The target is 30S ribosomal protein S20 from Rubrivirga.

Target sequence: MPQHKSAAKRVRQDAKRRLRNRYQKVRLRTLVKEIQSETDPADAQAKLNAAKAQIDRLAGRRVVHPNTAARVKSQLERHVQTLG

Starting antibody Fv, with residues numbered sequentially along each chain: VH: QVQLQESGPGLVKPSETLSLTCTVSGGSFSFLARLWGWIRQPPGKGLEWIGSIFVSGSTNYNPSLKSRVTISVDTSKNQFSLKMNSMTAADTAVYYCARDGFGGGDSSSGSTFDPFAYWGQGTLVTVSS VL: QSALTQPPSVSGAPGQRVAISCTGSSANIEDSDDVHWYQQLPRTAPKLLIYGNNQRPSGVPDRFSGSQSGTSASLVITGLQPEDEADYFCQSVDLSTEALVFGTGTKVTVL

Backbone model:
């Protein structure tokens, strides 16, 4: 019979992971939305440059996988190129 | 340096709705995916988190207050707001707005759940007949 | 929902060491939870003092330190100064309610 403490710890760890993932997902969507809503090419490029630093910060905190960070940066770079 | 300033009425009658606004200056409000929050403190007592919002509109509320609280943003005015319905004497408190430490270049960015690194000066709201 | 438990007050003479406990539960403090600490000087807004259990923001003296073990966190002030007389609050996330929660607060008195 598995130990009750081990099962309870797993539930708590899963809850923490779920909250982290929710915050990380909202934060990334917010960065994406702010850049995608900008229509001026110069302003969009300035926002993109600053957002890349923040995406790298999320990856450095190990909140976001490096591959996810790279994909989001590439998505935003392509978007900003379409503006100008 | 980012600055936050609460504004709104200092006196609210019982059962009425509180409406407060936090005006943000000295930094980008609508940028870098920061979390903006409302916290209150009854006189002589501790701090209570009311709720938080990302500029995208995503909100999270204290479950004990959720039924009567709405937080919103207005990026064109660099403001976010608190509405709290059905005020009672128990809601008398100093109300603070705050921003997390994410993206500010400070040392707080290493945390899983970022702290509130920037606070307004607070505004006292008294609920009285 | 529930607050984290702190002693209502602690005191010490200048130069002494004081410690402030912050006691929660498995749902809000245990196992690498990020506990933050705030200092509130009289008639002022709270100020971030310690984040992520034990990290000091720029400008906070190294006489302030934090730690976390089990379901408790601790703030320690060494070399106590008169200007440290303030209220201190811990803060974490309550996983059962998914709410940010503050501690009950501790008044530090410098004798």
């Amino acid at each position: 019979m598995p130990q009750h403490k081990s099962a309870a710890k797993r539930v708590r760890q899963d809850a923490k992971r779920r909250l982290r993932n929710r915050y990380q997902k909202v934060r990334l969507r917010t960065l994406v939305k702010e850049i995608q809503s900008e229509t001026d090419p110069a302003d969009a490029q300035a926002k993109l440059n600053a957002a890349k630093a923040q995406i790298d910060r999320l990856a450095g905190r190990r909140v976001v996988h490096p591959n996810t960070a790279a994909r989001v940066k590439s998505q935003l770079e392509r978007h900003v190129q379409t503006l100008g | 340096q980012v600055q936050l300033q609460e504004s709104g009425p200092g006196l609210v009658k019982p059962s009425e709705t509180l409406s407060l606004t936090c005006t943000v200056s000295g930094g980008s409000f609508s940028f870098l995916a920061r979390l903006w929050g409302w916290i209150r403190q009854p006189p002589g007592k501790g701090l209570e988190w009311i709720g938080s919002i990302f500029v995208s509109g995503s909100t999270n509320y204290n479950p004990s207050l959720k039924s009567r609280v709405t937080i919103s943003v207005d990026t064109s005015k660099n403001q976010f707001s608190l509405k709290m319905n059905s005020m009672t004497a128990a809601d008398t408190a100093v109300y603070y707005c705050a921003r997390d430490g994410f993206g500010g270049g400070d040392s707080s960015s290493g945390s899983t759940f970022d702290p509130f690194a920037y606070w307004g000066q607070g505004t006292l709201v008294t609920v009285s007949s | 929902q529930s607050a984290l438990t702190q002693p209502p007050s602690v005191s010490g003479a200048p130069g002494q060491r004081v410690a402030i406990s912050c006691t929660g539960s498995s749902a809000n403090i245990e196992d690498s939870d990020d506990v933050h600490w705030y200092q509130q000087l009289p008639r002022t807004a709270p100020k971030l003092l310690i984040y992520g259990n034990n990290q000091r923001p720029s400008g906070v003296p190294d006489r302030f330190s934090g730690s976390q073990s089990g379901t408790s966190a601790s703030l320690v002030i060494t070399g106590l100064q008169p200007e440290d007389e303030a209220d201190y609050f811990c803060q974490s996330v309550d996983l059962s309610t998914e709410a940010l929660v503050f501690g009950t607060g501790t008044k530090v008195t410098v004798l």

All structures and binding outcomes here are computed predictions, with no affinity measurements behind them.

What happens with VH L35F, in CDR-H1? The substitution is predicted to be tolerated, with binding about equal to that of the starting design. VH Leu35 only grazes the target's Tyr23, and the phenylalanine makes similarly faint contact with Tyr23 and Arg27. The larger ring apparently finds no surface to settle against, so the starting design remains the template.

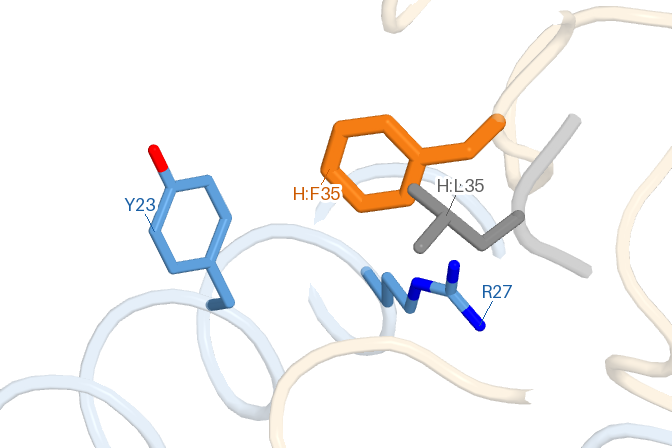
VH L35F near the target's Tyr23 and Arg27, with the old side chain in gray, the new one in orange and target residues in blue. These views use one predicted model apiece and draw its polar contacts as dashes; the text goes by what most predictions agree on, which may be fewer bonds.

How does VL L95Y, in CDR-L3, fare? This design is a better predicted binder and becomes the template. VL Leu95 rests against the target's Lys16 and Leu19, whereas the tyrosine keeps Lys16 and gives up Leu19. An aromatic ring can lie well along the hydrocarbon stretch of a lysine, but the contacts alone do not explain the gain.

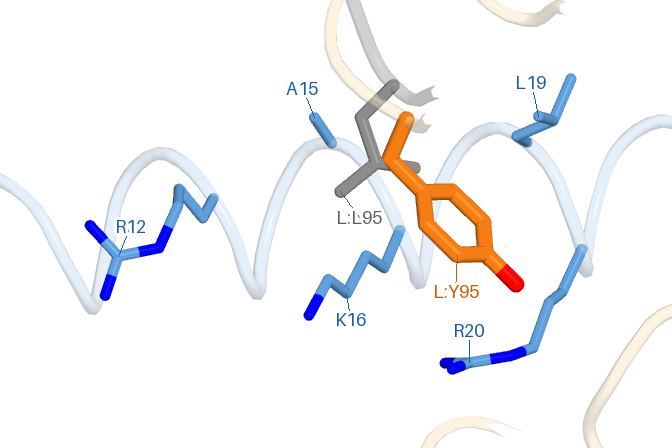
VL L95Y with the target's Arg12, Ala15, Lys16, Leu19 and Arg20.

What if the same position then receives VL Y95I? Predicted binding stays about level, and the template keeps its tyrosine. The isoleucine lies against the target's Lys16 and Leu19, the same partners that leucine had. An aromatic ring therefore does not seem essential here. Side-chain shape may matter, although the contacts do not show why isoleucine matches tyrosine when leucine falls short.

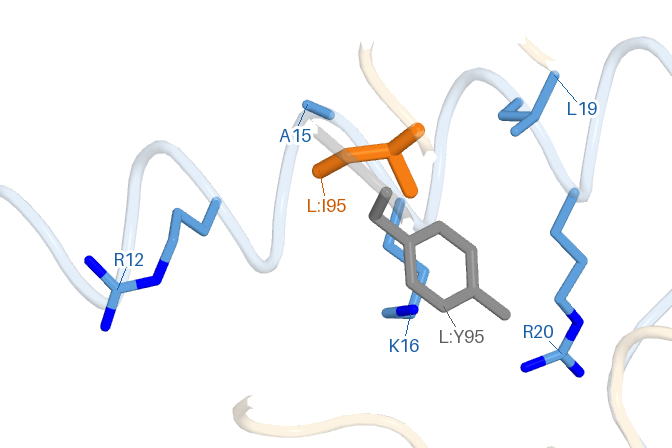
VL Y95I with the target's Arg12, Ala15, Lys16, Leu19 and Arg20.

What does VL E30M do in CDR-L1? The calculation neither favors nor disfavors it, so the template is unchanged. VL Glu30 forms salt bridges with the target's Arg12 and Lys16, while the uncharged methionine simply leans on Arg12. The neighboring VL Asp31 also loses its salt bridge to the target's Lys9. These ion pairs may be worth little because water competes for them, or the methionine's nonpolar contact may make up for their loss.

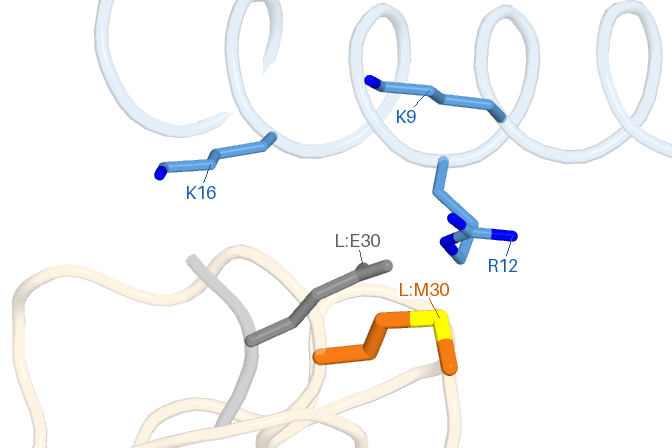
VL E30M with the target's Lys9, Arg12 and Lys16.

What is the effect of VH S58R, in CDR-H2? It is expected to reduce affinity and is not kept. VH Ser58 just brushes the target's Val26, but the long arginine brings a positive charge close to the target's Arg22. The antibody shifts on the target: VH Phe54 loses contact with Val26, VH Phe113 loses Leu19, and VH Leu32 trades Ala50 for Glu34. Repulsion between the arginines is a plausible cause, and it would show how one misplaced charge can disturb packing in several loops.

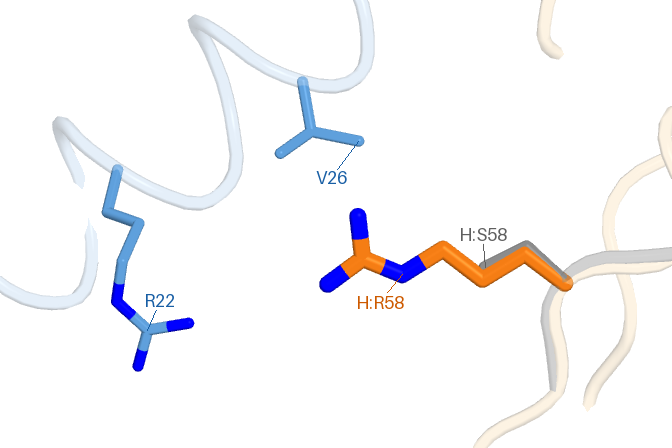
VH S58R with the target's Arg22 and Val26, the old binder laid onto the new pose.

How does VH L32E, in CDR-H1, compare with the template? It is a poorer predicted binder, and the leucine stays. VH Leu32 nestles against the target's Ala50 and Gln54. The glutamate gives up that packing and makes only glancing contact with the target's Glu34, another acid. A new backbone hydrogen bond between VH Ser111 and the target's Gln24 does not compensate. Although the target is rich in basic residues, this patch appears to suit a nonpolar side chain.

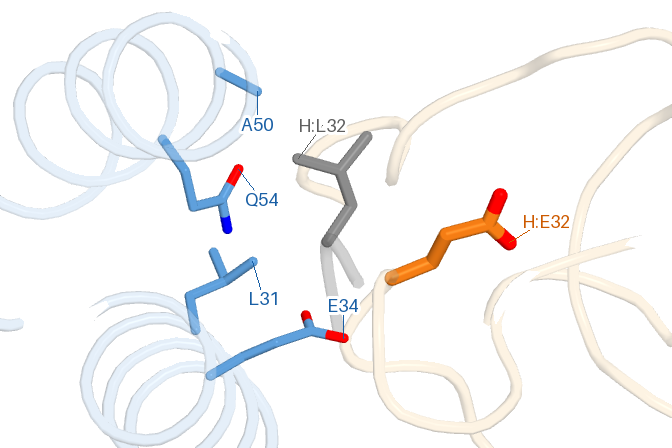
VH L32E with the target's Leu31, Glu34, Ala50 and Gln54.

What comes of VH D100S, in CDR-H3? The substitution is predicted to be severely damaging and is dropped. In the template, VH Asp100 forms a salt bridge with the target's Arg27. With serine in its place, the calculation can no longer position the antibody reliably, so no new contacts can be described. A neutral hydroxyl cannot balance an arginine's charge, and the result suggests that this ion pair anchors the interface.

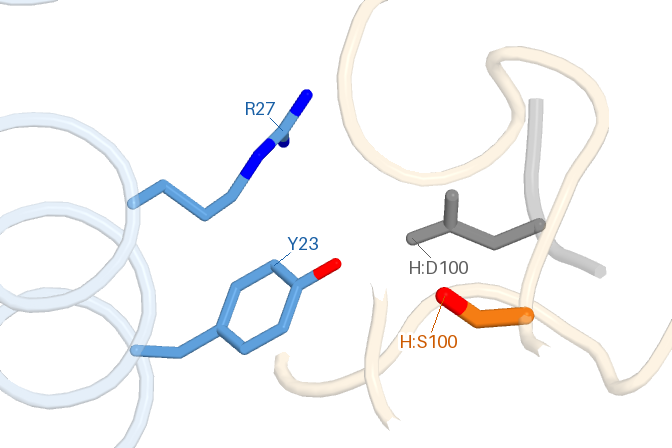
VH D100S with the target's Tyr23 and Arg27.

And VH R34T, in CDR-H1? It is predicted to be tolerated without benefit, leaving the template as it is. Both VH Arg34 and the threonine have only marginal contact with the target's Arg27. Removing a positive charge near an arginine might seem helpful, but this side chain is probably too little engaged with the target for its charge to matter.

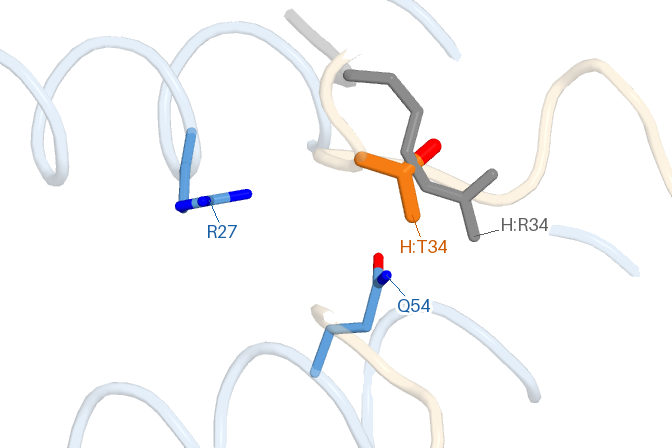
VH R34T with the target's Arg27 and Gln54.

How does the calculation respond to VH G105P, in CDR-H3? It finds the design about equal to the template, which retains the glycine. Neither residue makes a lasting contact with the target. Proline restricts a backbone that glycine leaves flexible, but any stiffening of this part of the loop brings no predicted advantage.

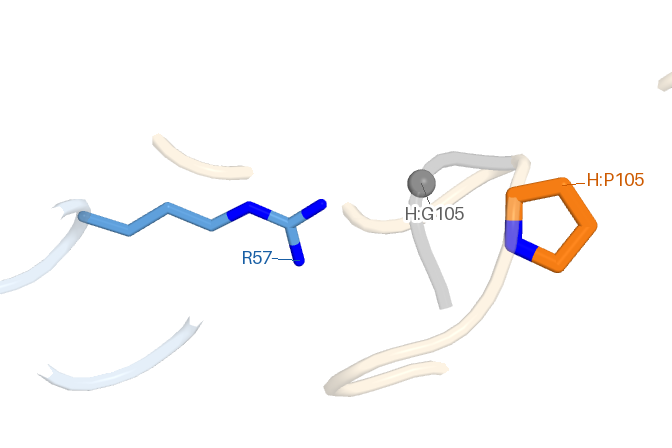
VH G105P with the target's Arg57.

What follows from VH V55S, in CDR-H2? The substitution is expected to enhance affinity, and it joins VL L95Y in the template. VH Val55 has only slight contact with the target's Thr30, whereas the serine forms a hydrogen bond with the target's Glu34. Next door, VH Phe54 gains packing against Thr30. The likely explanation is that a small hydroxyl donor suits the nearby carboxylate better than a branched hydrocarbon does, and may also let the loop sit closer.

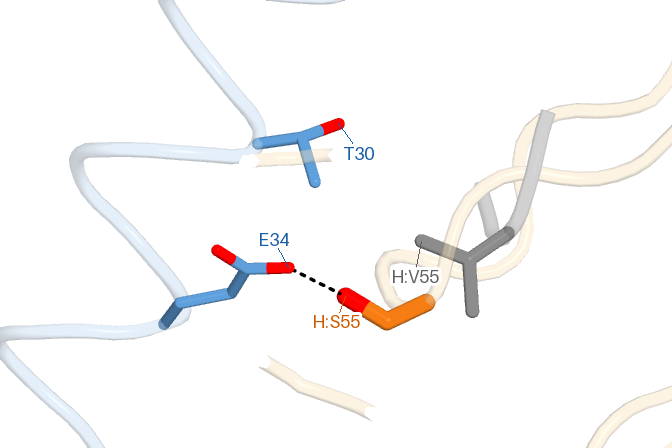
VH V55S with the target's Thr30 and Glu34.

Where does VH S30N, in CDR-H1, leave the design? Predicted affinity is essentially unchanged, and the substitution is not carried forward. VH Ser30 lies against the target's Glu34 and makes a backbone hydrogen bond with Lys47. The asparagine only skims those residues. Since loosening these contacts has no clear cost, they probably contribute little.

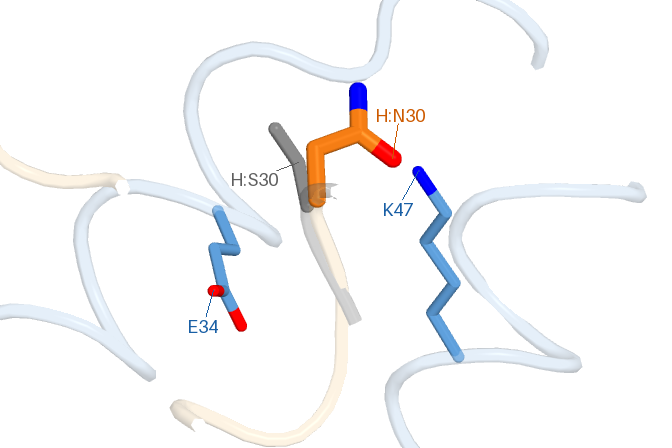
VH S30N with the target's Glu34 and Lys47.

What about VH S56G, in CDR-H2? This design is an equivalent predicted binder, so the template keeps the serine. VH Ser56 both touches and hydrogen-bonds to the target's Thr30, while glycine, having no side chain, is left in faint contact with Thr30 and Lys33. The hydrogen bond seems dispensable, perhaps because water can satisfy the threonine about as well.

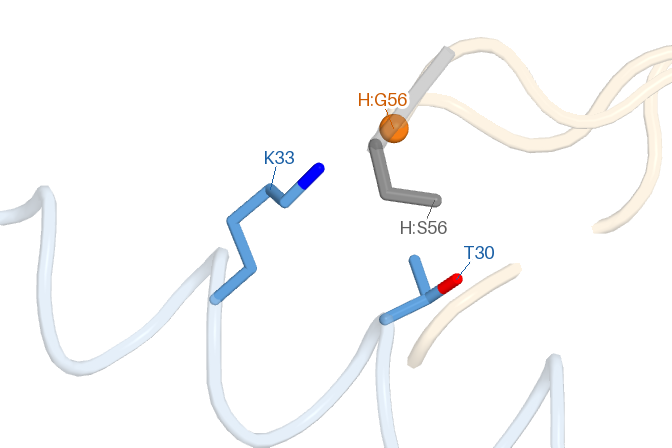
VH S56G with the target's Thr30 and Lys33.

What results from VH A33S, in CDR-H1? It is strongly disfavored by the calculation and is discarded. VH Ala33 makes backbone hydrogen bonds with the target's Arg27 and Glu34, and fits against Arg27, Thr30 and Leu31. The serine keeps its contacts with Arg27 and Thr30 but loses Glu34 and Leu31.

The disturbance spreads: VH Ser55 loses its hydrogen bond to the target's Glu34, VH Phe54 comes away from Thr30, and VH Leu32 leaves Gln54. VL Asp31 gains a hydrogen bond to the target's Gln13, which is not enough. The site seems too tight, and perhaps too nonpolar, for an added hydroxyl.

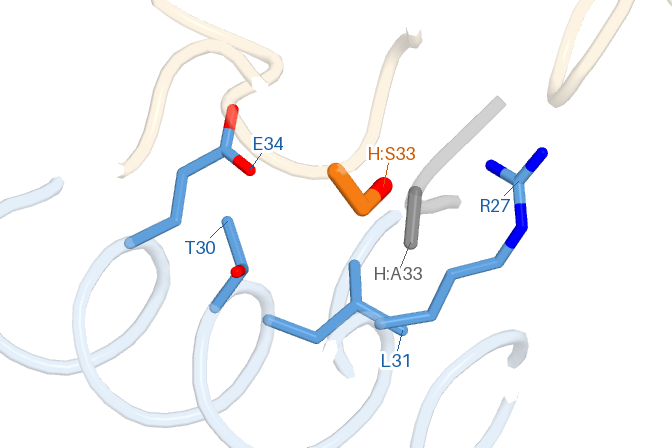
VH A33S with the target's Arg27, Thr30, Leu31 and Glu34.

How does VL D33G, in CDR-L1, turn out? It is predicted to diminish binding, and the aspartate is retained. VL Asp33 lies against the target's Lys16 and forms a salt bridge with it, while glycine scarcely reaches the lysine. Losing both the charge and the packing probably accounts for the drop, though a more flexible loop could contribute. The contrast with VL E30M suggests that acids facing the same lysine need not be equally valuable.

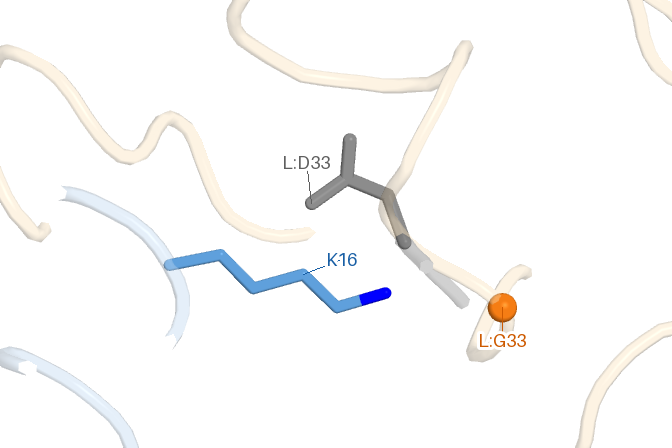
VL D33G with the target's Lys16.

What happens with VH A33G, in CDR-H1? The substitution is predicted to be advantageous and enters the template. Glycine gives up the alanine's packing against the target's Arg27, Thr30 and Leu31, but preserves the backbone hydrogen bonds with Arg27 and Glu34. VH Leu32 exchanges contact with the target's Gln54 for Ala51, and VH Thr112 gains a backbone hydrogen bond with the target's Gln24. With glycine favored over alanine and serine strongly disfavored, the inference is that the backbone does the work here and a side chain gets in its way.

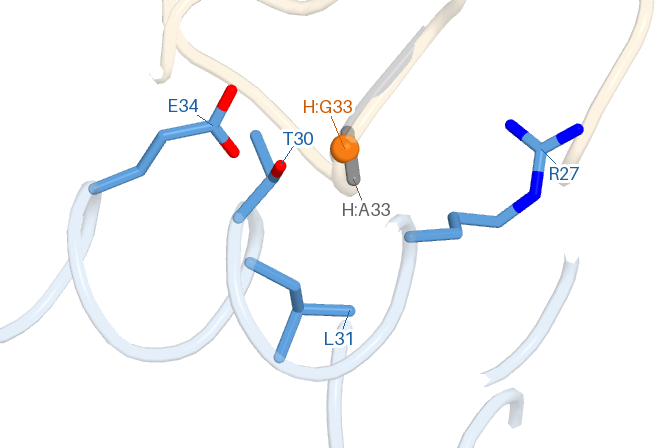
VH A33G with the target's Arg27, Thr30, Leu31 and Glu34.

Which design is best overall? It carries VH A33G + VH V55S + VL L95Y and is a far better predicted binder than the starting design, with a confidently modelled interface.

Final sequence: VH: QVQLQESGPGLVKPSETLSLTCTVSGGSFSFLGRLWGWIRQPPGKGLEWIGSIFSSGSTNYNPSLKSRVTISVDTSKNQFSLKMNSMTAADTAVYYCARDGFGGGDSSSGSTFDPFAYWGQGTLVTVSS VL: QSALTQPPSVSGAPGQRVAISCTGSSANIEDSDDVHWYQQLPRTAPKLLIYGNNQRPSGVPDRFSGSQSGTSASLVITGLQPEDEADYFCQSVDYSTEALVFGTGTKVTVL

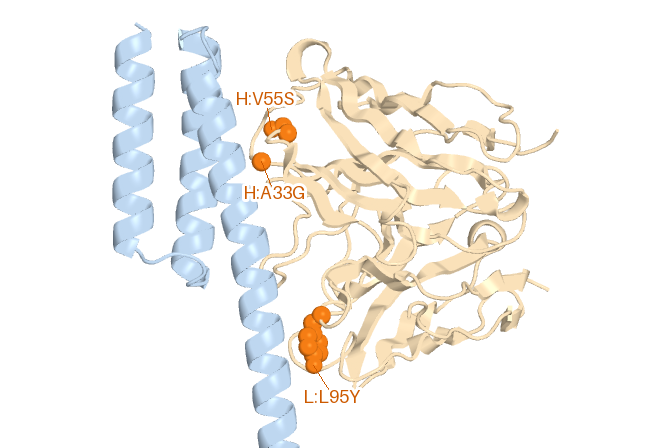
The whole final complex, with the target in pale blue, the binder in pale orange and side chains that differ from the start as orange spheres.

What, then, does this target want from a binder? The predictions favor acids placed against particular basic residues on its helices: above all VH Asp100 at the target's Arg27, which VH Asp114 also pairs with, and VL Asp33 at Lys16. Around the target's Glu34, they favor a close approach, with glycine at VH 33 for backbone hydrogen bonding and a small donor, serine, at VH 55.

Nonpolar contacts complete the modelled interface. Leucine at VH 32 suits the target's Ala50 and Ala51, and tyrosine or isoleucine at VL 95 suits Lys16. VH Phe54, Phe102 and Phe113 cover the surface around the target's Tyr23 and Arg27, although their importance is not tested by substitution. VH positions 30, 34, 35, 56 and 105 and VL 30 accept the replacements tried with little predicted effect.

The predictions argue against removing the acid at VH 100 or VL 33, adding a positive charge at VH 58 near the target's Arg22, putting an acid on the nonpolar patch under VH 32, and crowding VH 33 with even a serine.